# Mutating a nanobody against an Anaerostipes DUF6673 domain-containing protein

Target sequence: MSQRDDIRIWKINGQEFEFDLADADVLESMLKTFEIMDEEQKKLQKAGATVAFVRDYCNTYYRMFDNLFGPGTGDKIFGGKHNIRVCEETADDFIAFANRQVEKVNQRRNAKNQKYYPGKNQKNKSKYYGNRR

Starting nanobody: QVQLQESGGGLVQAGGSLRLSCAASERNSSIKVMGWFRQAPGREREFLAQIGRYLLLTYYAESVKDRTTISRDNAKNTVYLEMNNLNADDTGIYFCAAGSSYDIDDPSDVDYWGQGTQVTVSS

Predicted starting complex, target first:
């Protein structure tokens, strides 16, 4: 019987989702997803209060989880409810879960990238890849 | 439009620690990373550390990584720098920095700078 205190499994509302930040595609997807959600929420706030604001704001969280875990994920997690507090608390729970993995990512990034990529600022003004695009 | 305000500078004894904070005046969704640079008299700004906004991914300059910790409190929109075991070479102006790139270790990727706070290390 394998140990199941796996920091890569997010448990919410009886659901389990695998999420592994050691995977570069997963890491990039999360960063992009939160950027998109922030832009959507900023546009809603600039539009001012509307009768649809609560639903539209909650839908930004539905889309966030759908982008992370696939279509229908928001419906599984939220059960079709549009409650701002629940959406925000659930996202906070996910972010806390994800950041438990970040410690290992930080250790590897700092040990490898800084040691194996010395002076990345010295000669190359372009990206970390060393070549022009 | 975004203003960065550093605090916590001043006189510190050699062997001691500095603890700086940087508050951003507003949340800005385009800011992905915040961090710290320093500048000694007559020298260019030197990258020290950065931290991500959503995931607290950290990245440190090799020269200081063994004694430096960057952290972030998203509720306060504030980033902190702790550096231990200070010596005279750590004297300089410490700048908070923010950028829309995922990395700001190159000054050209910094979009917003703080005004800086002086740290002076005495023996």
């Amino acid at each position: 019987m394998s140990q199941r205190d796996d920091i890569r499994i997010w448990k919410i509302n009886g659901q389990e989702f695998e999420f592994d930040l050691a995977d570069a595609d997963v890491l990039e997807s999360m960063l992009k997803t939160f950027e998109i959600m922030d832009e959507e929420q900023k546009k809603l706030q600039k539009a001012g209060a509307t009768v649809a604001f609560v639903r539209d704001y909650c839908n930004t969280y539905y889309r966030m989880f759908d982008n992370l875990f696939g279509p229908g994920t928001g419906d599984k997690i939220f059960g079709g409810k549009h409650n701002i507090r629940v959406c925000e608390e659930t996202a906070d729970d996910f972010i806390a879960f994800a950041n438990r993995q970040v410690e290992k990512v930080n250790q590897r990034r700092n040990a490898k990238n800084q040691k194996y990529y010395p002076g990345k600022n010295q000669k190359n003004k372009s990206k970390y890849y060393g070549n022009r695009r | 439009q975004v203003q960065l305000q550093e605090s916590g500078g001043g006189l510190v004894q050699a062997g001691g620690s500095l603890r700086l904070s940087c508050a951003a005046s507003e949340r800005n969704s385009s800011i992905k990373v915040m961090g710290w640079f320093r500048q000694a008299p007559g020298r260019e700004r030197e990258f020290l550390a950065q931290i991500g906004r959503y995931l607290l991914l950290t990245y440190y300059a090799e020269s200081v990584k063994d004694r430096t910790t960057i952290s972030r409190d998203n509720a306060k929109n504030t980033v902190y720098l702790e550096m231990n075991n200070l010596n005279a070479d750590d004297t300089g102006i410490y700048f908070c920095a923010a950028g829309s790139s995922y990395d700001i270790d190159d000054p050209s990727d910094v979009d917003y700078w703080g005004q800086g706070t002086q740290v002076t290390v005495s023996s």

The target site is largely helical, with hydrophobic residues (Met30, Leu31, Phe34, Phe94, Ile95, Ala98, Val102), acidic ones (Glu28, Glu35, Asp38), several asparagines and a loop spanning Asn113 to Tyr117. Numbering runs sequentially along each chain, without an antibody scheme.

All structures and binding effects here are computed predictions, not measurements. Each mutant is built on and compared with the working design, the best nanobody so far.

## Ser29Gly

Ser29 in CDR1 rests against target Asp38. What happens with glycine here?

Predicted affinity is about the same, so serine stays. The pose shifts and Gly29 only grazes Asp38, suggesting that this contact contributes little.

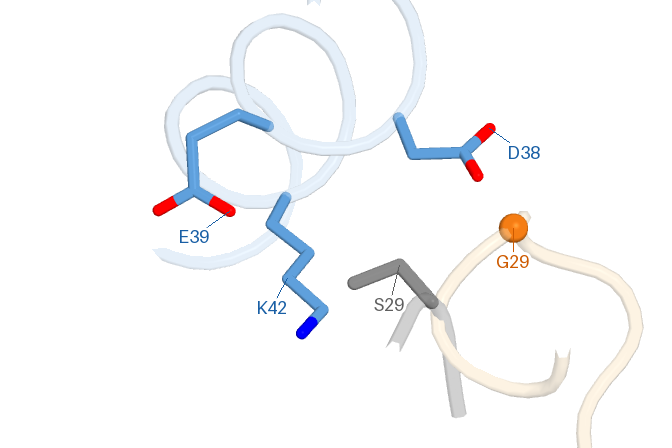
Ser29Gly, with the old side chain gray, the new residue orange, and target Asp38, Glu39 and Lys42 blue. Dashes in these pictures mark polar contacts in a single prediction; only those that persist from model to model count as bonds in the text.

## Leu55Arg, Leu56Tyr and Tyr59Asp

In CDR2, Leu55 touches target Leu21, Met30, Leu31 and Val102. Leu56 makes backbone hydrogen bonds to target Asn99 and Asn106, while Tyr59 lies against target Asn113 and Gln114. What if all three change?

The mutant is predicted to impair binding severely and is discarded. No reliable pose emerges. Placing arginine among hydrophobic residues is a plausible cause, though the mutations cannot be separated.

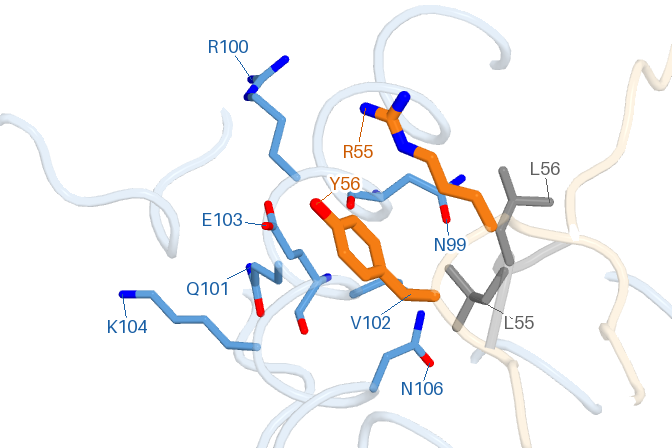
Leu56Tyr and Leu55Arg overlaid on the earlier pose, with target Asn99, Val102 and Asn106.

## Arg53Tyr

Arg53 in CDR2 forms a salt bridge with target Asp38. How does tyrosine compare?

Predicted affinity hardly moves, and arginine stays. Tyr53 finds no lasting partner, so the bridge appears dispensable.

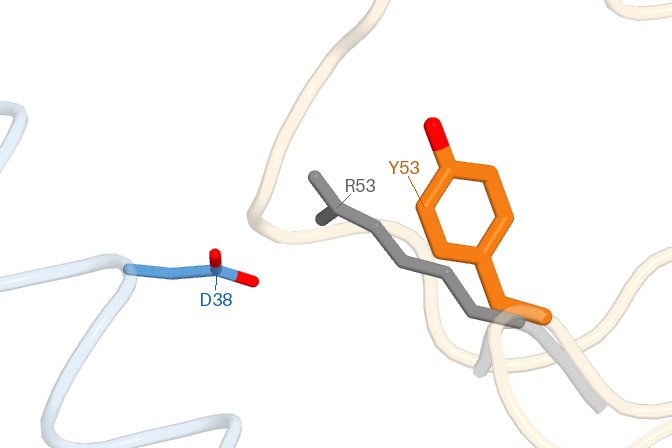
Arg53Tyr with target Asp38.

## Ser29Asp, Tyr54Phe and Leu56Phe

Ser29 touches target Asp38, Tyr54 in CDR2 meets target Phe34 and hydrogen-bonds to Asp38, and Leu56 lies against target Asn99. What do an aspartate and two phenylalanines do?

They are predicted to diminish binding and are dropped. In a shifted pose, the backbone hydrogen bonds survive, but Phe54 loses Asp38 and Asp29 scarcely reaches it. The missing hydroxyl or repulsion between the aspartates could be responsible.

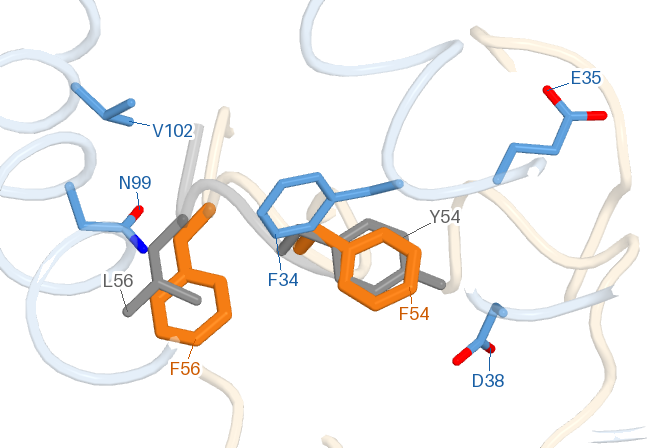
Tyr54Phe and Leu56Phe with target Phe34, Asp38 and Asn99.

## Leu57Trp

Leu57 in CDR2 contacts target Val102 and Val105. Does a large aromatic ring make a difference?

Predicted affinity is essentially unchanged, and leucine remains. Trp57 keeps Val102 and trades Val105 for target Leu27, Tyr116 and Tyr117, so a wider reach need not bring a gain.

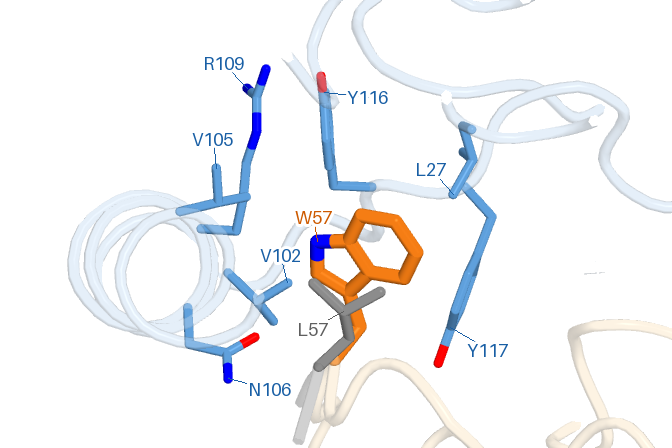
Leu57Trp with target Leu27, Val102, Tyr116 and Tyr117.

## Tyr102Trp

The nanobody's Tyr102, in CDR3, leans on target Leu31. What does tryptophan do here?

It leaves predicted affinity about level and is not adopted. Trp102 still meets Leu31 and also reaches target Lys120; either ring seems adequate.

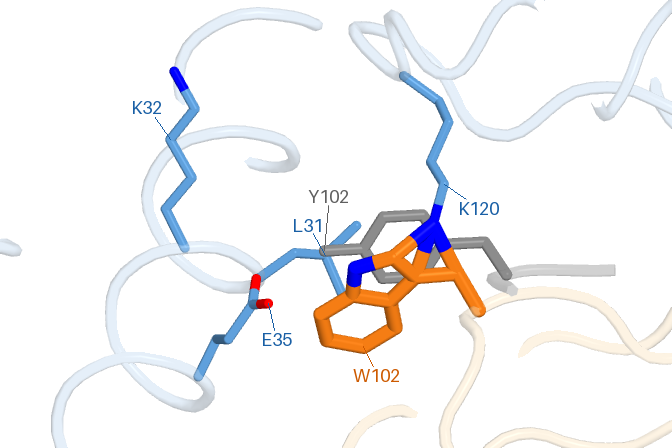
Tyr102Trp with target Leu31, Glu35 and Lys120.

## Tyr54Arg

Tyr54 touches target Phe34 and hydrogen-bonds to target Asp38. What follows from a positive charge here?

Arginine is predicted to boost binding and enters the working design. The pose shifts, and Arg54 forms a salt bridge with Asp38 while keeping Phe34 and the backbone hydrogen bond to target Asn99. Its charged tip and hydrocarbon stem probably suit this boundary between acidic and hydrophobic surface.

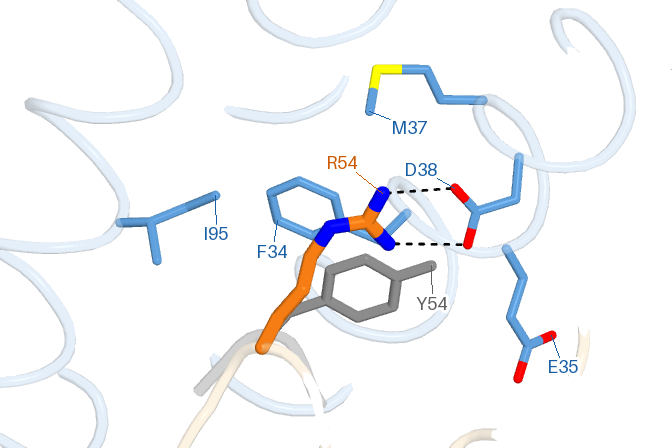
Tyr54Arg with target Phe34, Asp38 and Ile95.

## Leu55Phe

Leu55 now touches target Met30 and Val102. How does phenylalanine fare?

Predicted affinity is higher, and Phe55 is carried forward. Its ring settles among target Met30, Leu31, Phe34, Phe94, Ile95 and Ala98, apparently filling a hydrophobic pocket more completely. Nearby, the nanobody's Arg54 gains contact with Ile95, and its Leu57 with Leu31.

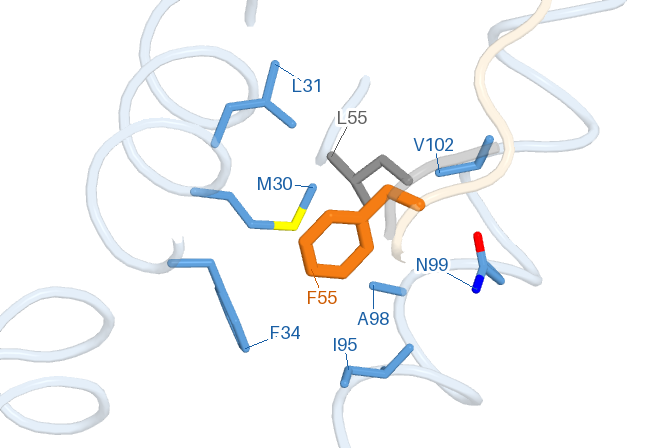
Leu55Phe with target Met30, Leu31, Phe34, Ile95 and Ala98.

## Phe55Thr

Phe55 occupies that pocket between the target's helices. What if it becomes threonine?

Predicted affinity is far lower, so phenylalanine stays. Thr55 retains only target Met30, and Arg54 loses target Ile95. A small polar side chain probably leaves the pocket underfilled.

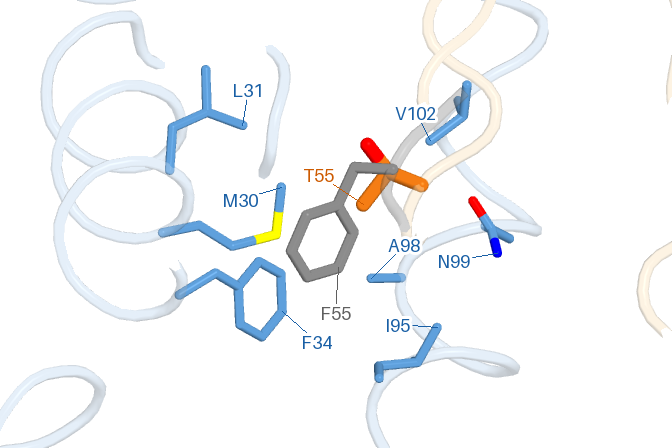
Phe55Thr with target Met30, Phe34 and Ile95.

## Ser30Val, Thr58Leu and Tyr102Thr

Ser30 in CDR1 brushes target Lys42, Thr58 in CDR2 hydrogen-bonds to target Asn106 and Asn110, and Tyr102 now hydrogen-bonds to target Glu35 and the Leu31 backbone. What does replacing them do?

The combination is predicted to diminish binding sharply and is set aside. It yields no dependable pose. Lost hydrogen bonds or the lost ring may contribute, but no single mutation can be blamed.

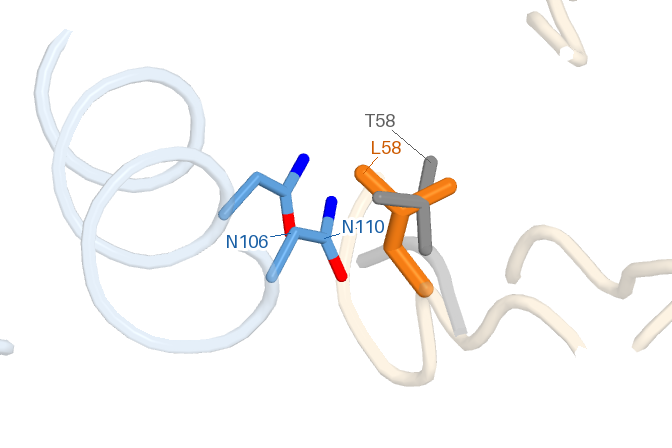
Thr58Leu overlaid on the earlier pose, with target Asn106 and Asn110.

## Phe55Pro

Phe55 sits in the target pocket, flanked by nanobody residues that make backbone hydrogen bonds to target Asn99. How does proline behave here?

Proline is predicted to impair binding greatly and is rejected. No trustworthy pose is found. It removes the aromatic ring and may also distort the neighbouring backbone.

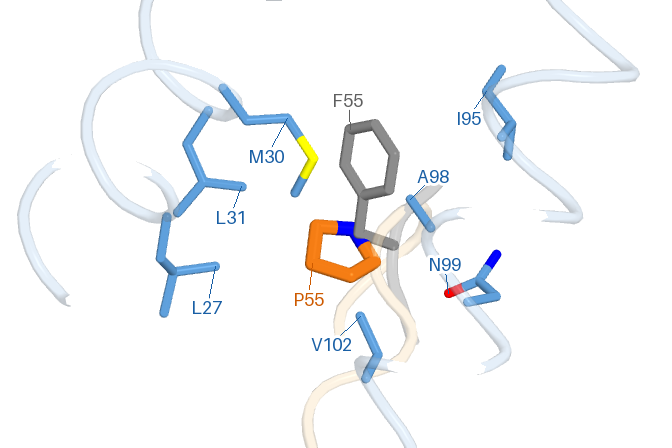
Phe55Pro overlaid on the earlier pose, with target Met30, Leu31 and Asn99.

## Phe55Trp

Phe55 reaches target Phe34 and Phe94 within the pocket. What about a larger ring?

Predicted affinity is lower, and Phe55 remains. Trp55 touches the same residues, so the contacts do not explain the loss; its bulk may fit less comfortably.

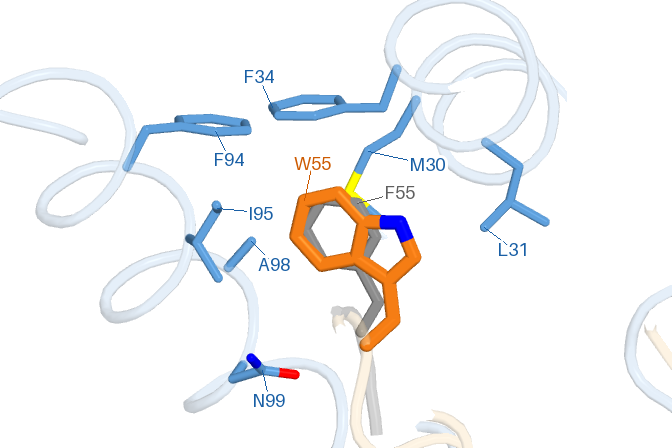
Phe55Trp with target Met30, Phe34, Phe94 and Ile95.

## Asp106Asn

The nanobody's Asp106, in CDR3, has no consistent target partner. Does removing its charge matter?

Predicted affinity stays much the same, and aspartate is retained. The pose shifts, but the asparagine likewise finds no stable contact.

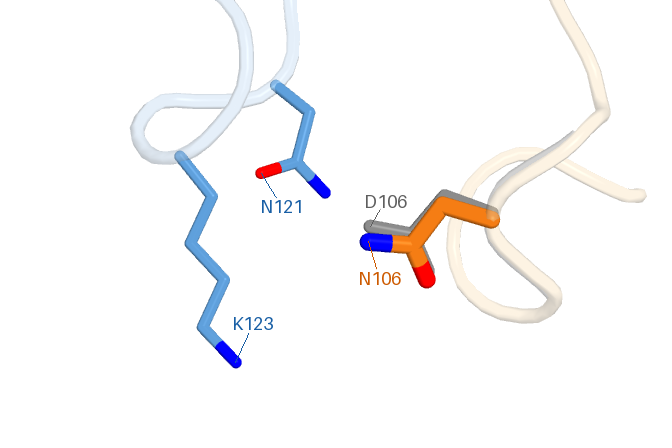
Asp106Asn with target Asn121 and Lys123.

## Arg53Thr, Tyr102Arg and Ser108Asp

Arg53 pairs with target Asp38, Tyr102 engages target Leu31 and Glu35, and Ser108 in CDR3 makes no lasting contact. How does this mutant fare?

It is predicted to improve binding, and all three mutations join the working design. Arg102 forms salt bridges with target Glu28 and Glu35 while still touching Leu31. Thr53 and Asp108 have no steady partners, but the nanobody's Lys32 leaves its packing against Glu35 and now pairs with Asp38. Better charge matching is a likely explanation, although no mutation is tested alone.

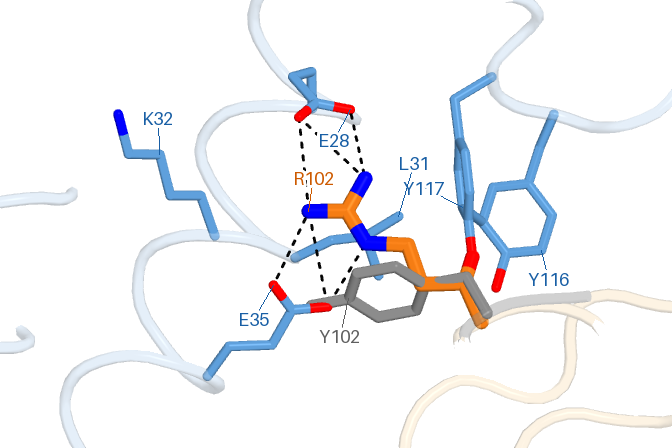
Tyr102Arg with target Glu28, Leu31 and Glu35.

## Phe55Trp alongside Arg102

Phe55 contacts the same target pocket in the updated working design. How does tryptophan compare in this setting?

Again it is predicted to diminish binding and is not kept. Trp55 preserves the pocket contacts, while Leu57 loses target Leu31, perhaps through crowding.

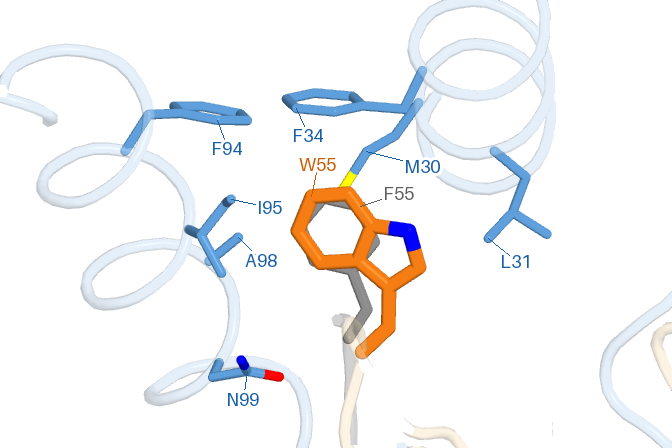
Phe55Trp with target Leu31, Phe34, Phe94 and Ala98.

## Leu57Asp, Asp103Val and Asp105Glu

Leu57 lies against target Leu31, Val102 and Tyr116. In CDR3, Asp103 touches target Lys115 and Asp105 forms a salt bridge with it. What happens when all three change?

Predicted affinity is much lower, and the working design stands. The pose shifts: Asp57 hydrogen-bonds to target Tyr117, Val103 meets target Tyr117 and Lys120, and Glu105 only skims Lys120. New hydrogen bonds from the nanobody's Gln50 and Tyr59 do not compensate. A charge beside hydrophobic surface and the loss of Lys115 could both be costly.

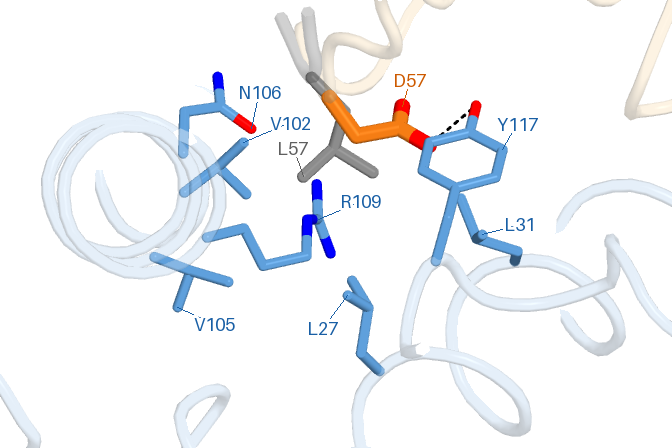
Leu57Asp with target Leu31, Val102 and Tyr117.

## Ser29Gly, Phe55Tyr and Leu56Lys

Ser29 grazes target Asp38, Phe55 fills the pocket, and Leu56 rests on target Asn99. What is the effect of changing them together?

The mutant is predicted to impair binding severely and is dropped. In a shifted pose, Gly29 has no stable contact, Tyr55 misses target Phe94 and Ile95, and Lys56 keeps only its backbone hydrogen bonds. Salt bridges from Lys32 to target Asp38 and from Arg102 to target Glu28 disappear. Since Ser29Gly was neutral earlier, suspicion falls on a hydroxyl in the pocket, the lysine, or both.

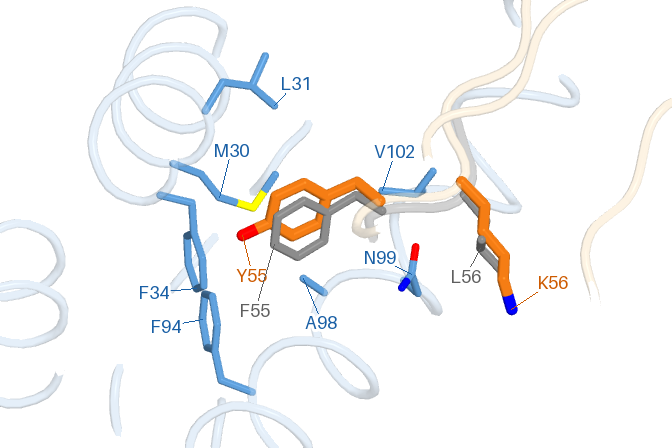
Phe55Tyr and Leu56Lys with target Phe34, Phe94 and Asn99.

## The final design and what the target wants

The best design carries Arg53Thr, Tyr54Arg, Leu55Phe, Tyr102Arg and Ser108Asp. Its predicted affinity is far higher than the starting nanobody's, and its interface is modelled with confidence.

Final sequence: QVQLQESGGGLVQAGGSLRLSCAASERNSSIKVMGWFRQAPGREREFLAQIGTRFLLTYYAESVKDRTTISRDNAKNTVYLEMNNLNADDTGIYFCAAGSSRDIDDPDDVDYWGQGTQVTVSS

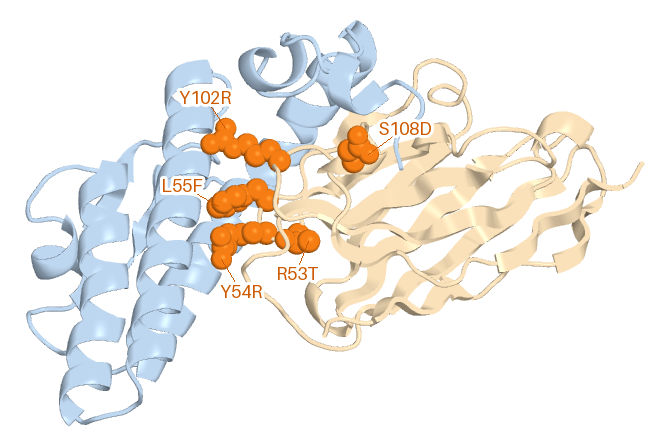
The final complex, with the target pale blue, the nanobody pale orange and side chains that differ from the start as orange spheres.

The predictions favor an interface centred on CDR2, with phenylalanine at position 55 filling the target's hydrophobic pocket. Leucine and tryptophan do less well there, and threonine and proline far less well. Position 57 accepts either of the hydrophobic side chains leucine and tryptophan, while positions 54, 56 and 58 supply backbone hydrogen bonds to target Asn99 or Asn106.

Around this core, the predictions favor complementary charge: Arg54 facing target Asp38 and, on evidence from a combined mutant, Arg102 facing target Glu28 and Glu35. Acidic CDR3 residues meet target Lys115 and Arg132, while nanobody positions 29, 53 and 106 tolerate the single mutations tried.

The combined mutants suggest, less certainly, avoiding charge or a hydroxyl at position 55, an acid at 57, and the removal of polar contacts at 54, 58 and 102.